# Shaping a minibinder for a bacterial macro domain

A histidine heads a loop of mostly hydrophobic residues in the target, a bacterial macro domain-containing protein.

Target sequence: MAVEVRKHLPLFLTDSDMVVIPVHVTNQRKSWDRYPINEAKLEYPLAYCHYRRLQDANLTEAGEPVLSIGIESKVICWLPLARDVRRHYKMHWLIRGLRRMNELGLHKKYSIAFPAIGVYEEDKIDPVIVYKSVKKYLGNGAFPVEFFIDF

Starting minibinder, 89 residues: MKEIKKQIKEALKRVMKELKEKYPGNEEAIRLSRYEKPIIKYLEPVDDEEARLRASSITDVLSKKISKAFGKEGNEDLKLLIKLAKELQ

All structures and binding outcomes here are computed predictions, with no experimental measurements behind them.

The loop runs from His8 through Leu9, Pro10, Phe12 and Leu13 to Asp15. The binder meets it with Tyr35, Pro38, Ile39 and Tyr42 on helix 2, and Glu50, Leu53, Arg54, Ser57, Ile58, Val61 and Lys65 on helix 3. Each design is built from and compared with the best so far, called the working design.

## Design 1

P38F with V61I is predicted to make the binder bind worse. Phe38 keeps proline's contact with target Phe12 and adds Glu43, but Ile61 loses target Leu13. Binder Ile39 also leaves Phe12, and Tyr42 loses its hydrogen bond to the target backbone, suggesting that the added bulk disturbs neighboring contacts.

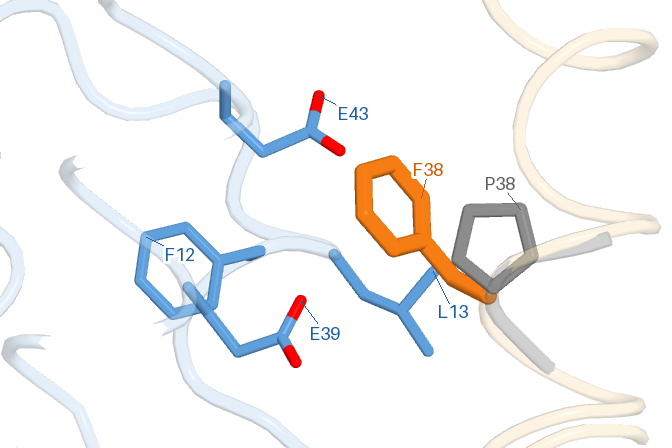
P38F, with the old side chain gray, the new one orange, and target Phe12, Leu13, Glu39 and Glu43 blue. These views use one predicted model apiece and draw its polar contacts as dashes; some don't hold up in repeat predictions, and the text doesn't count them.

## Design 2

For E50H with K65H, binding is expected to fall sharply. Glu50's hydrogen bond to target His8 dwindles to a glancing contact. His65 hydrogen-bonds to target Asp15 but lacks lysine's salt bridge and its hold on Leu13. Shorter and mostly neutral, histidine seems a poor substitute for lysine here.

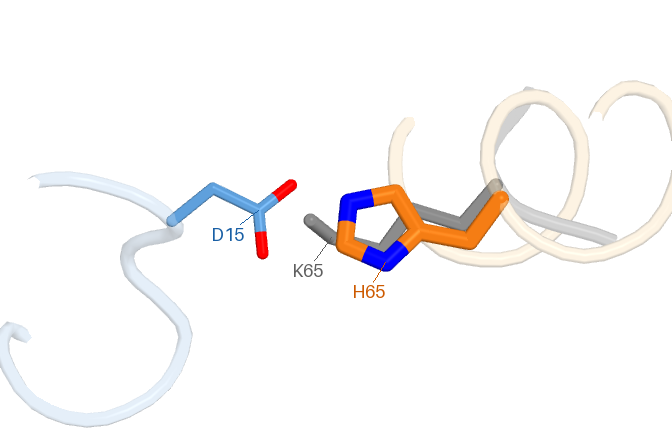
K65H beside target Asp15.

## Design 3

Relative to the working design, I39Q with Y42K is predicted to bind far worse. Ile39 originally rests against target Phe12, and Tyr42 against His8, Leu9, Pro10 and Phe151. With flexible polar side chains in their place, no reliable complex emerges, plausibly because helix 2 loses hydrophobic surface.

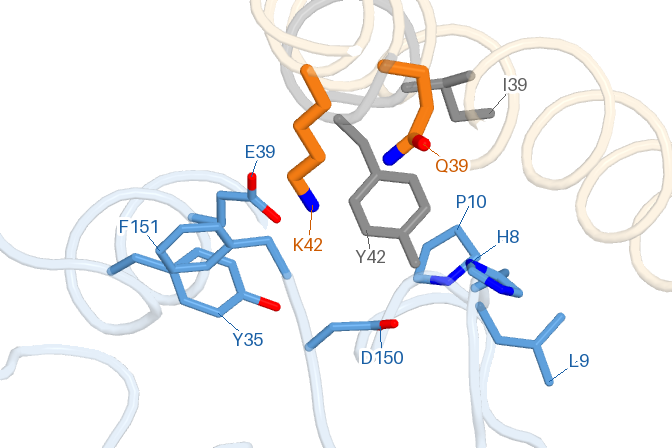
Y42K and I39Q, with target residues including His8, Leu9, Pro10 and Phe151.

## Design 4

The prediction for K20D with L80K is essentially unaltered binding. These positions, on helices 1 and 4, make no lasting target contact before or after, which may explain why changes of charge are tolerated. The starting sequence remains the working design.

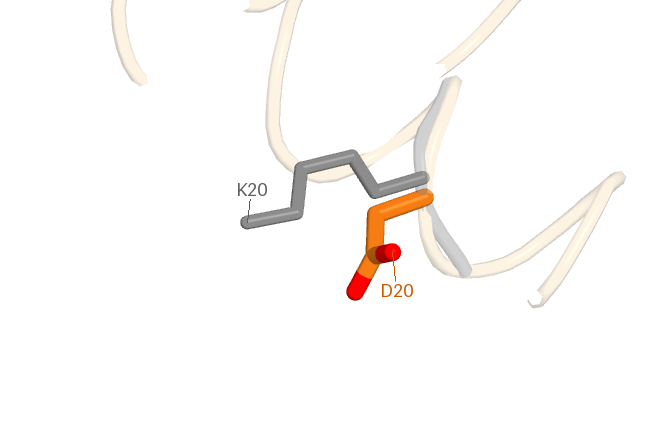
K20D, with no target residue near enough to show.

## Design 5

The computed outcome for L53F with R54N is a large loss. Leu53 and Arg54 both lie against target His8, whereas the mutant cannot be placed with confidence. A rigid ring and a short amide may fit the histidine poorly, though their effects cannot be separated.

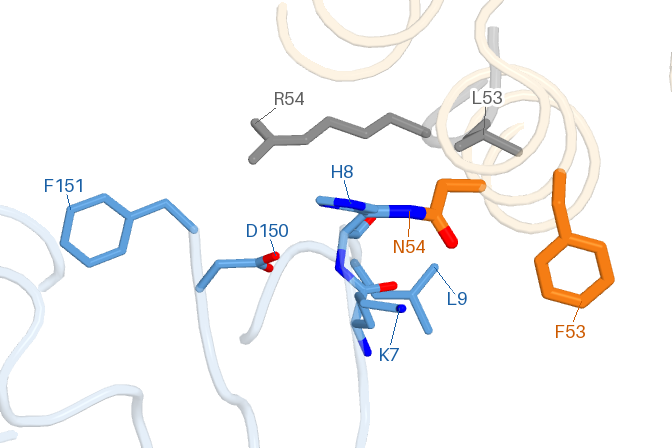
R54N and L53F near target Lys7, His8, Leu9, Asp150 and Phe151.

## Design 6

R54L with V61F makes predicted binding much weaker. The original residues touch target His8 from position 54, and Leu9 and Leu13 from position 61. Phenylalanine may crowd those leucines, but the mutant yields no dependable arrangement in which to check.

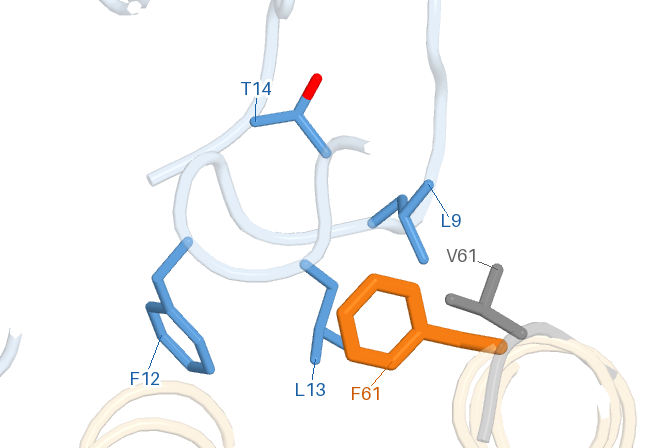
V61F overlaid on the earlier pose, beside target Leu9, Phe12, Leu13 and Thr14.

## Design 7

For Y35M with K65L, binding is expected to fall. Met35 keeps target Leu13 but loses Phe12, as do binder Pro38 and Ile39. Leu65 puts hydrocarbon against target Asp15 where there was a salt bridge. Lost aromatic packing and lost charge pairing could both contribute.

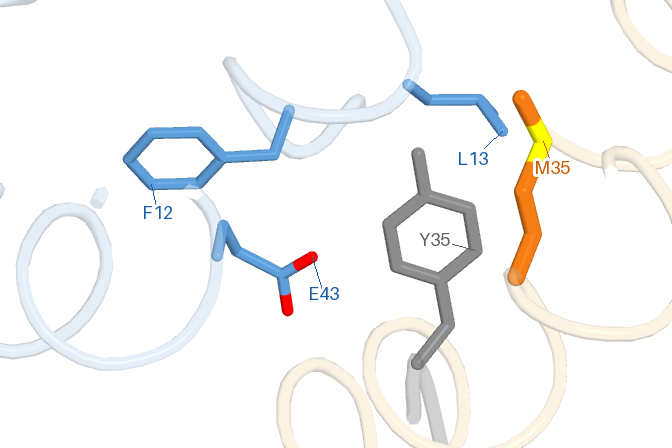
Y35M near target Phe12, Leu13 and Glu43.

## Design 8

Compared with the working design, L53K with S57A is predicted to bind better, and both mutations are carried forward. The contacts do not explain why: both positions still touch target His8, and 57 still touches Leu9. Alanine favors helices more than serine does, which may steady helix 3.

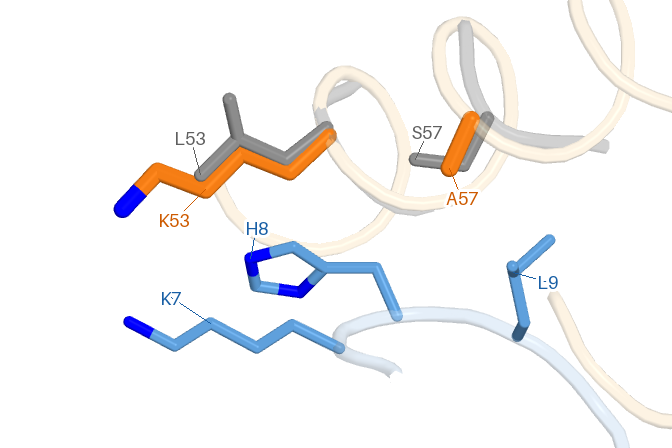
S57A and L53K beside target Lys7, His8 and Leu9.

## Design 9

The prediction for A57S with S67A is impaired binding. Ser57 touches target His8 and Leu9 just as alanine does, and position 67 stays off the interface. The reversal supports a preference for alanine over serine at 57, although S67A prevents a clean test.

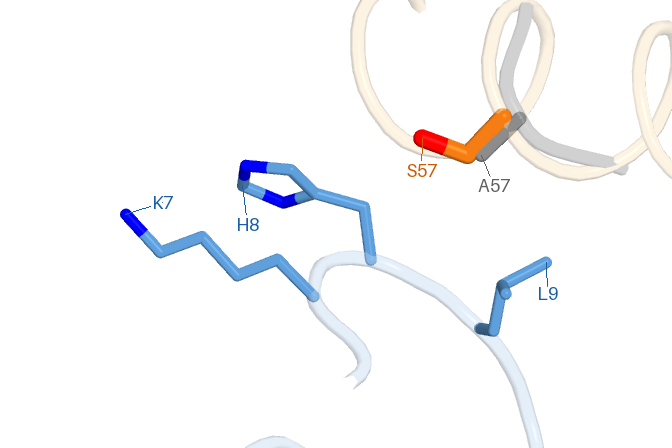
A57S beside target Lys7, His8 and Leu9.

## Design 10

The computed outcome for P45A with K53L is a gain, and this becomes the working design. Restored Leu53 touches target His8, as lysine does, while loop position 45 makes no persistent contact in either form.

Elsewhere, binder Tyr42 releases target His8 and Leu9. Earlier in helix 2, Glu27 and Glu28 reach target Ile71 and Glu72, and Arg31 hydrogen-bonds to the backbone of target Phe12. Removing the loop proline may let the helix settle differently, but neither mutation is tested alone.

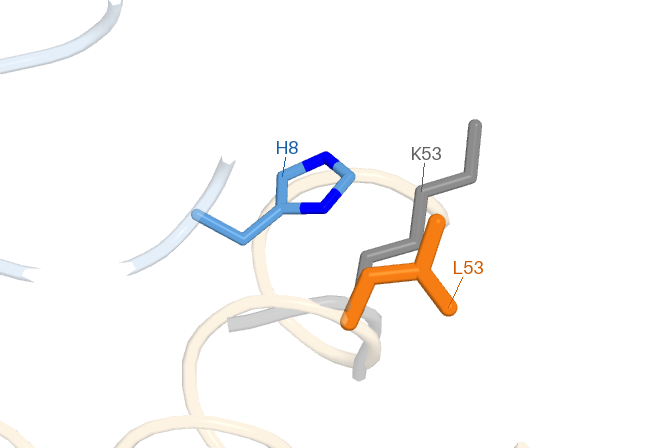
K53L against target His8.

## Design 11

E27F with K65V is predicted to make binding far worse. Phe27 keeps target Ile71 and adds Glu72. Val65, however, gives up lysine's packing against target Leu13, its hydrogen bond to the Thr14 backbone and its salt bridge with Asp15. That loss is the likelier cause.

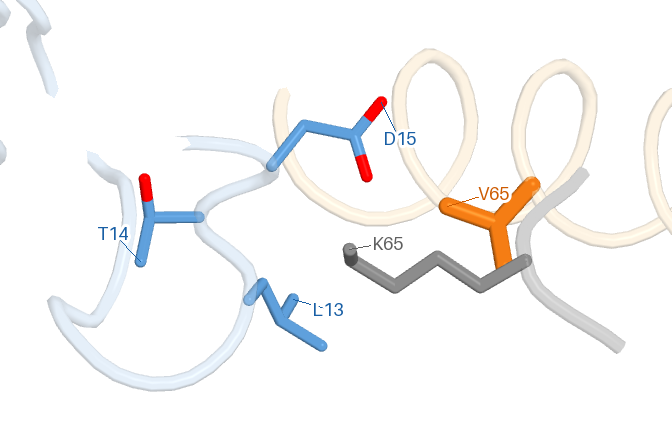
K65V near target Leu13, Thr14 and Asp15.

## Design 12

For E27Y with A57I, binding is expected to hold about level. Tyr27 retains target Ile71, adds Glu43 and Tyr44, and hydrogen-bonds to the Glu43 backbone. Ile57 reaches target Leu9 as well as His8. Contacts lost by binder Glu28 and Arg31 may offset these additions, and neither mutation is kept.

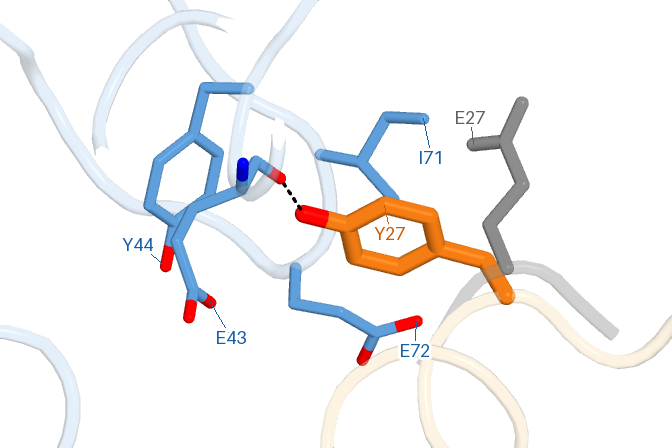
E27Y among target Glu43, Tyr44, Ile71 and Glu72.

## Design 13

Against the working design, E50W with I58K is predicted to bind far worse, with no well-defined complex. Tryptophan removes the carboxylate that hydrogen-bonds to target His8, while lysine brings a charge to the spot where Ile58 covers target Pro10. Either could unseat helix 3.

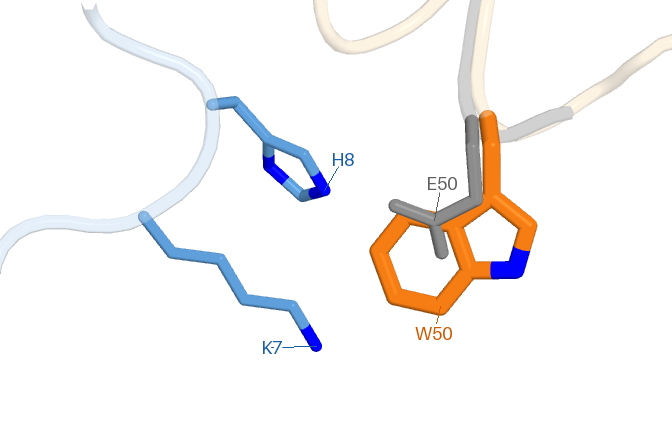
E50W overlaid on the earlier pose, beside target Lys7 and His8.

## Design 14

The prediction for R34M with L53I is weaker binding. Met34 still touches target Leu42 but cannot reproduce arginine's salt bridge with Glu43. Ile53 stays against target His8, although binder Ala57 loses that contact. The missing positive charge beside an acidic helix is a plausible cause.

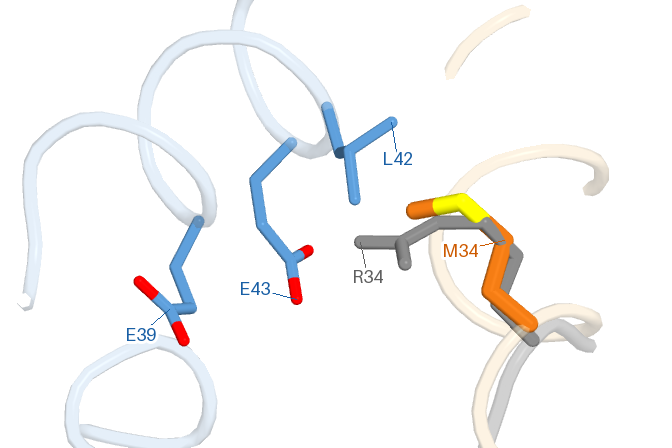
R34M facing target Glu39, Leu42 and Glu43.

## Design 15

The computed outcome for E27D with I58N is a loss. Asp27 keeps target Ile71, and Asn58 keeps Pro10 while adding a hydrogen bond to the His8 backbone. The contacts offer little explanation, though burying a polar amide in place of isoleucine may cost more than the bond returns.

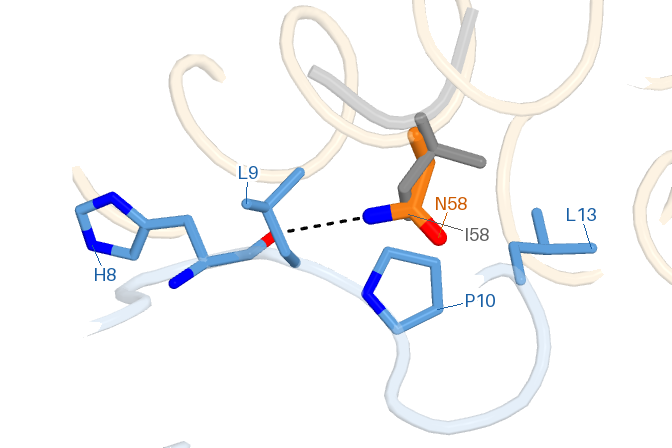
I58N near target His8, Leu9, Pro10 and Leu13.

## Design 16

E28Y with A57M makes modelled binding worse. Tyr28 keeps target Glu72, and Met57 touches Leu9 in addition to His8. Meanwhile binder Glu27 leaves target Ile71, and binder Tyr35 stops packing against target Glu43, so the larger side chains may gain room at other residues' expense.

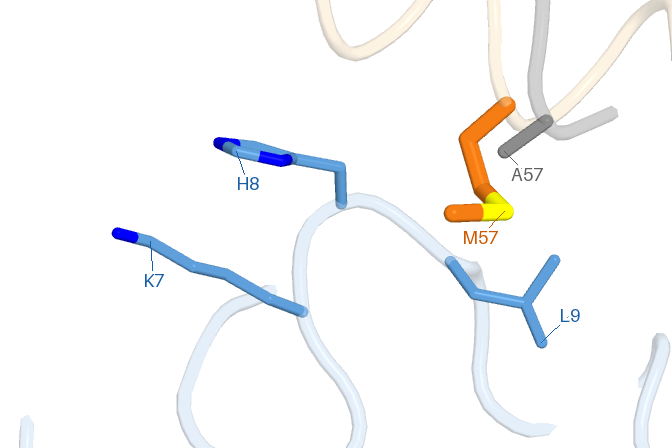
A57M beside target Lys7, His8 and Leu9.

## Design 17

For E28R with Y42W, binding is expected to drop. Unlike the now disengaged Tyr42, Trp42 packs widely, against target His8, Leu9, Pro10, Tyr35, Asp150 and Phe151. But the binder shifts: position 28 loses target Glu72, Glu27 loses Ile71, and Arg31 gives up its Phe12 hydrogen bond while pairing with Glu72. The new contacts apparently fail to compensate.

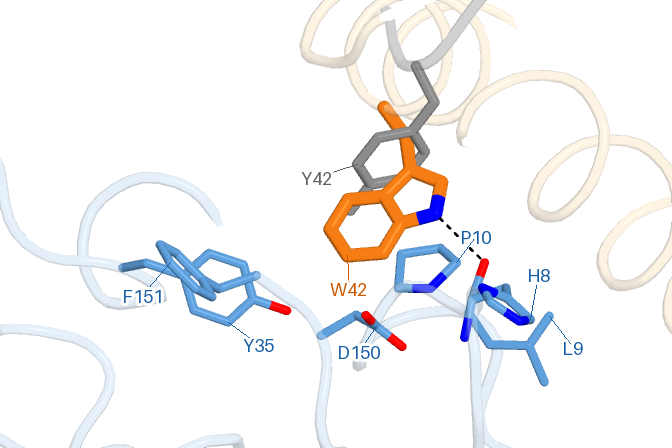
Y42W among target His8, Leu9, Pro10, Tyr35, Asp150 and Phe151.

## Design 18

Relative to the working design, E28Y with V61P is predicted to bind much more weakly, and its placement is uncertain. Glu28 originally touches target Glu72, and Val61 target Leu9. Proline lacks the backbone hydrogen that a helix needs, so distortion of helix 3 is a likely explanation.

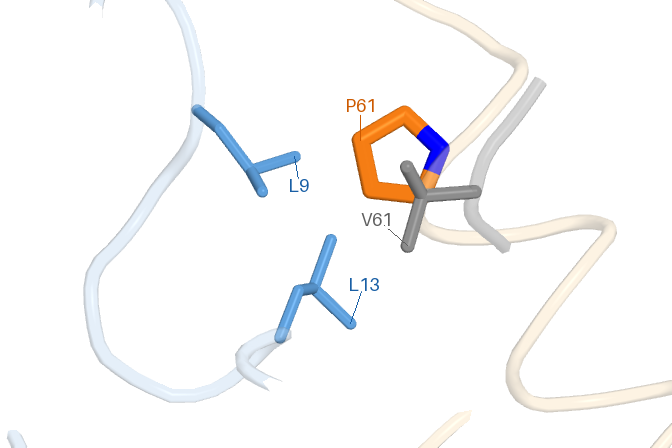
V61P overlaid on the earlier pose, near target Leu9 and Leu13.

## Design 19

The prediction for R31V with L53S is severely impaired binding, without a trustworthy bound structure. Valine cannot supply Arg31's salt bridge to target Glu43 or its reach to the Phe12 backbone, and serine offers target His8 less surface than leucine. Both contact helices probably suffer.

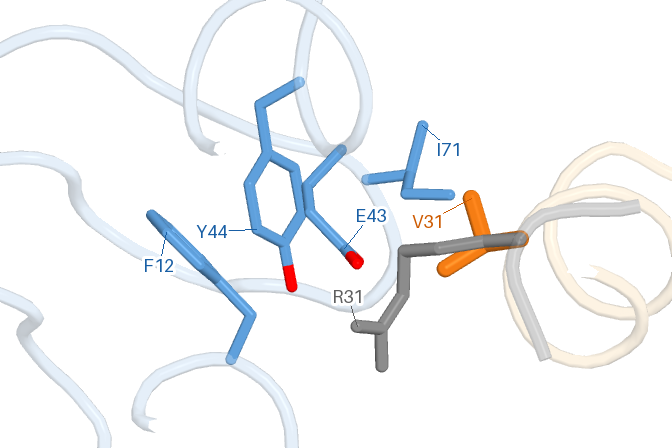
R31V overlaid on the earlier pose, near target Phe12, Glu43, Tyr44 and Ile71.

## What the target wants

The best overall is design 10: MKEIKKQIKEALKRVMKELKEKYPGNEEAIRLSRYEKPIIKYLEAVDDEEARLRASAITDVLSKKISKAFGKEGNEDLKLLIKLAKELQ

It differs from the start only by P45A and S57A, yet its predicted binding is far better and its interface is modelled with confidence.

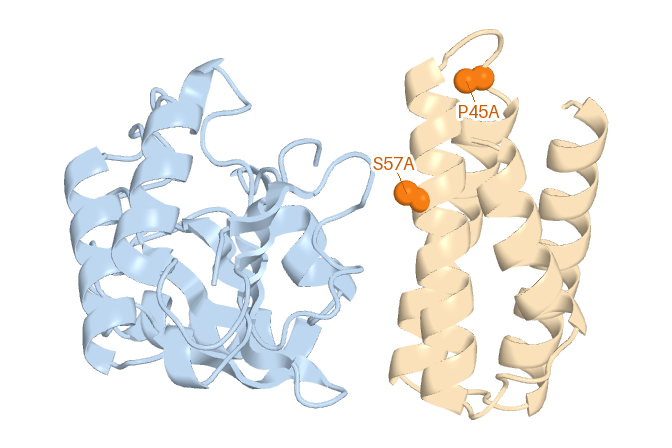
The final complex, with the target pale blue, the binder pale orange, and the P45A and S57A side chains as orange spheres.

On binder helix 3, the predictions favor Glu50 hydrogen-bonding to target His8, with Leu53, Arg54 and Ala57 packed around that histidine. Alanine appears preferable to serine at 57, although isoleucine is tolerated alongside E27Y. Aliphatic Ile58 and Val61 cover target Pro10 and Leu9, and the long, positive Lys65 reaches target Asp15.

On helix 2, they favor Arg31 and Arg34 paired with target Glu43, and an aromatic Tyr35 spanning target Pro10, Leu13 and Glu43. Binder Glu27 and Glu28 extend the interface to target Ile71 and Glu72, an arrangement that appears once Ala45 is in the loop.

Because the mutations come in pairs, individual preferences remain inferences. Taken together, the predictions argue against removing the salt bridges, making hydrophobic contact positions broadly polar, placing proline within helix 3, or adding bulk merely to touch more of the target.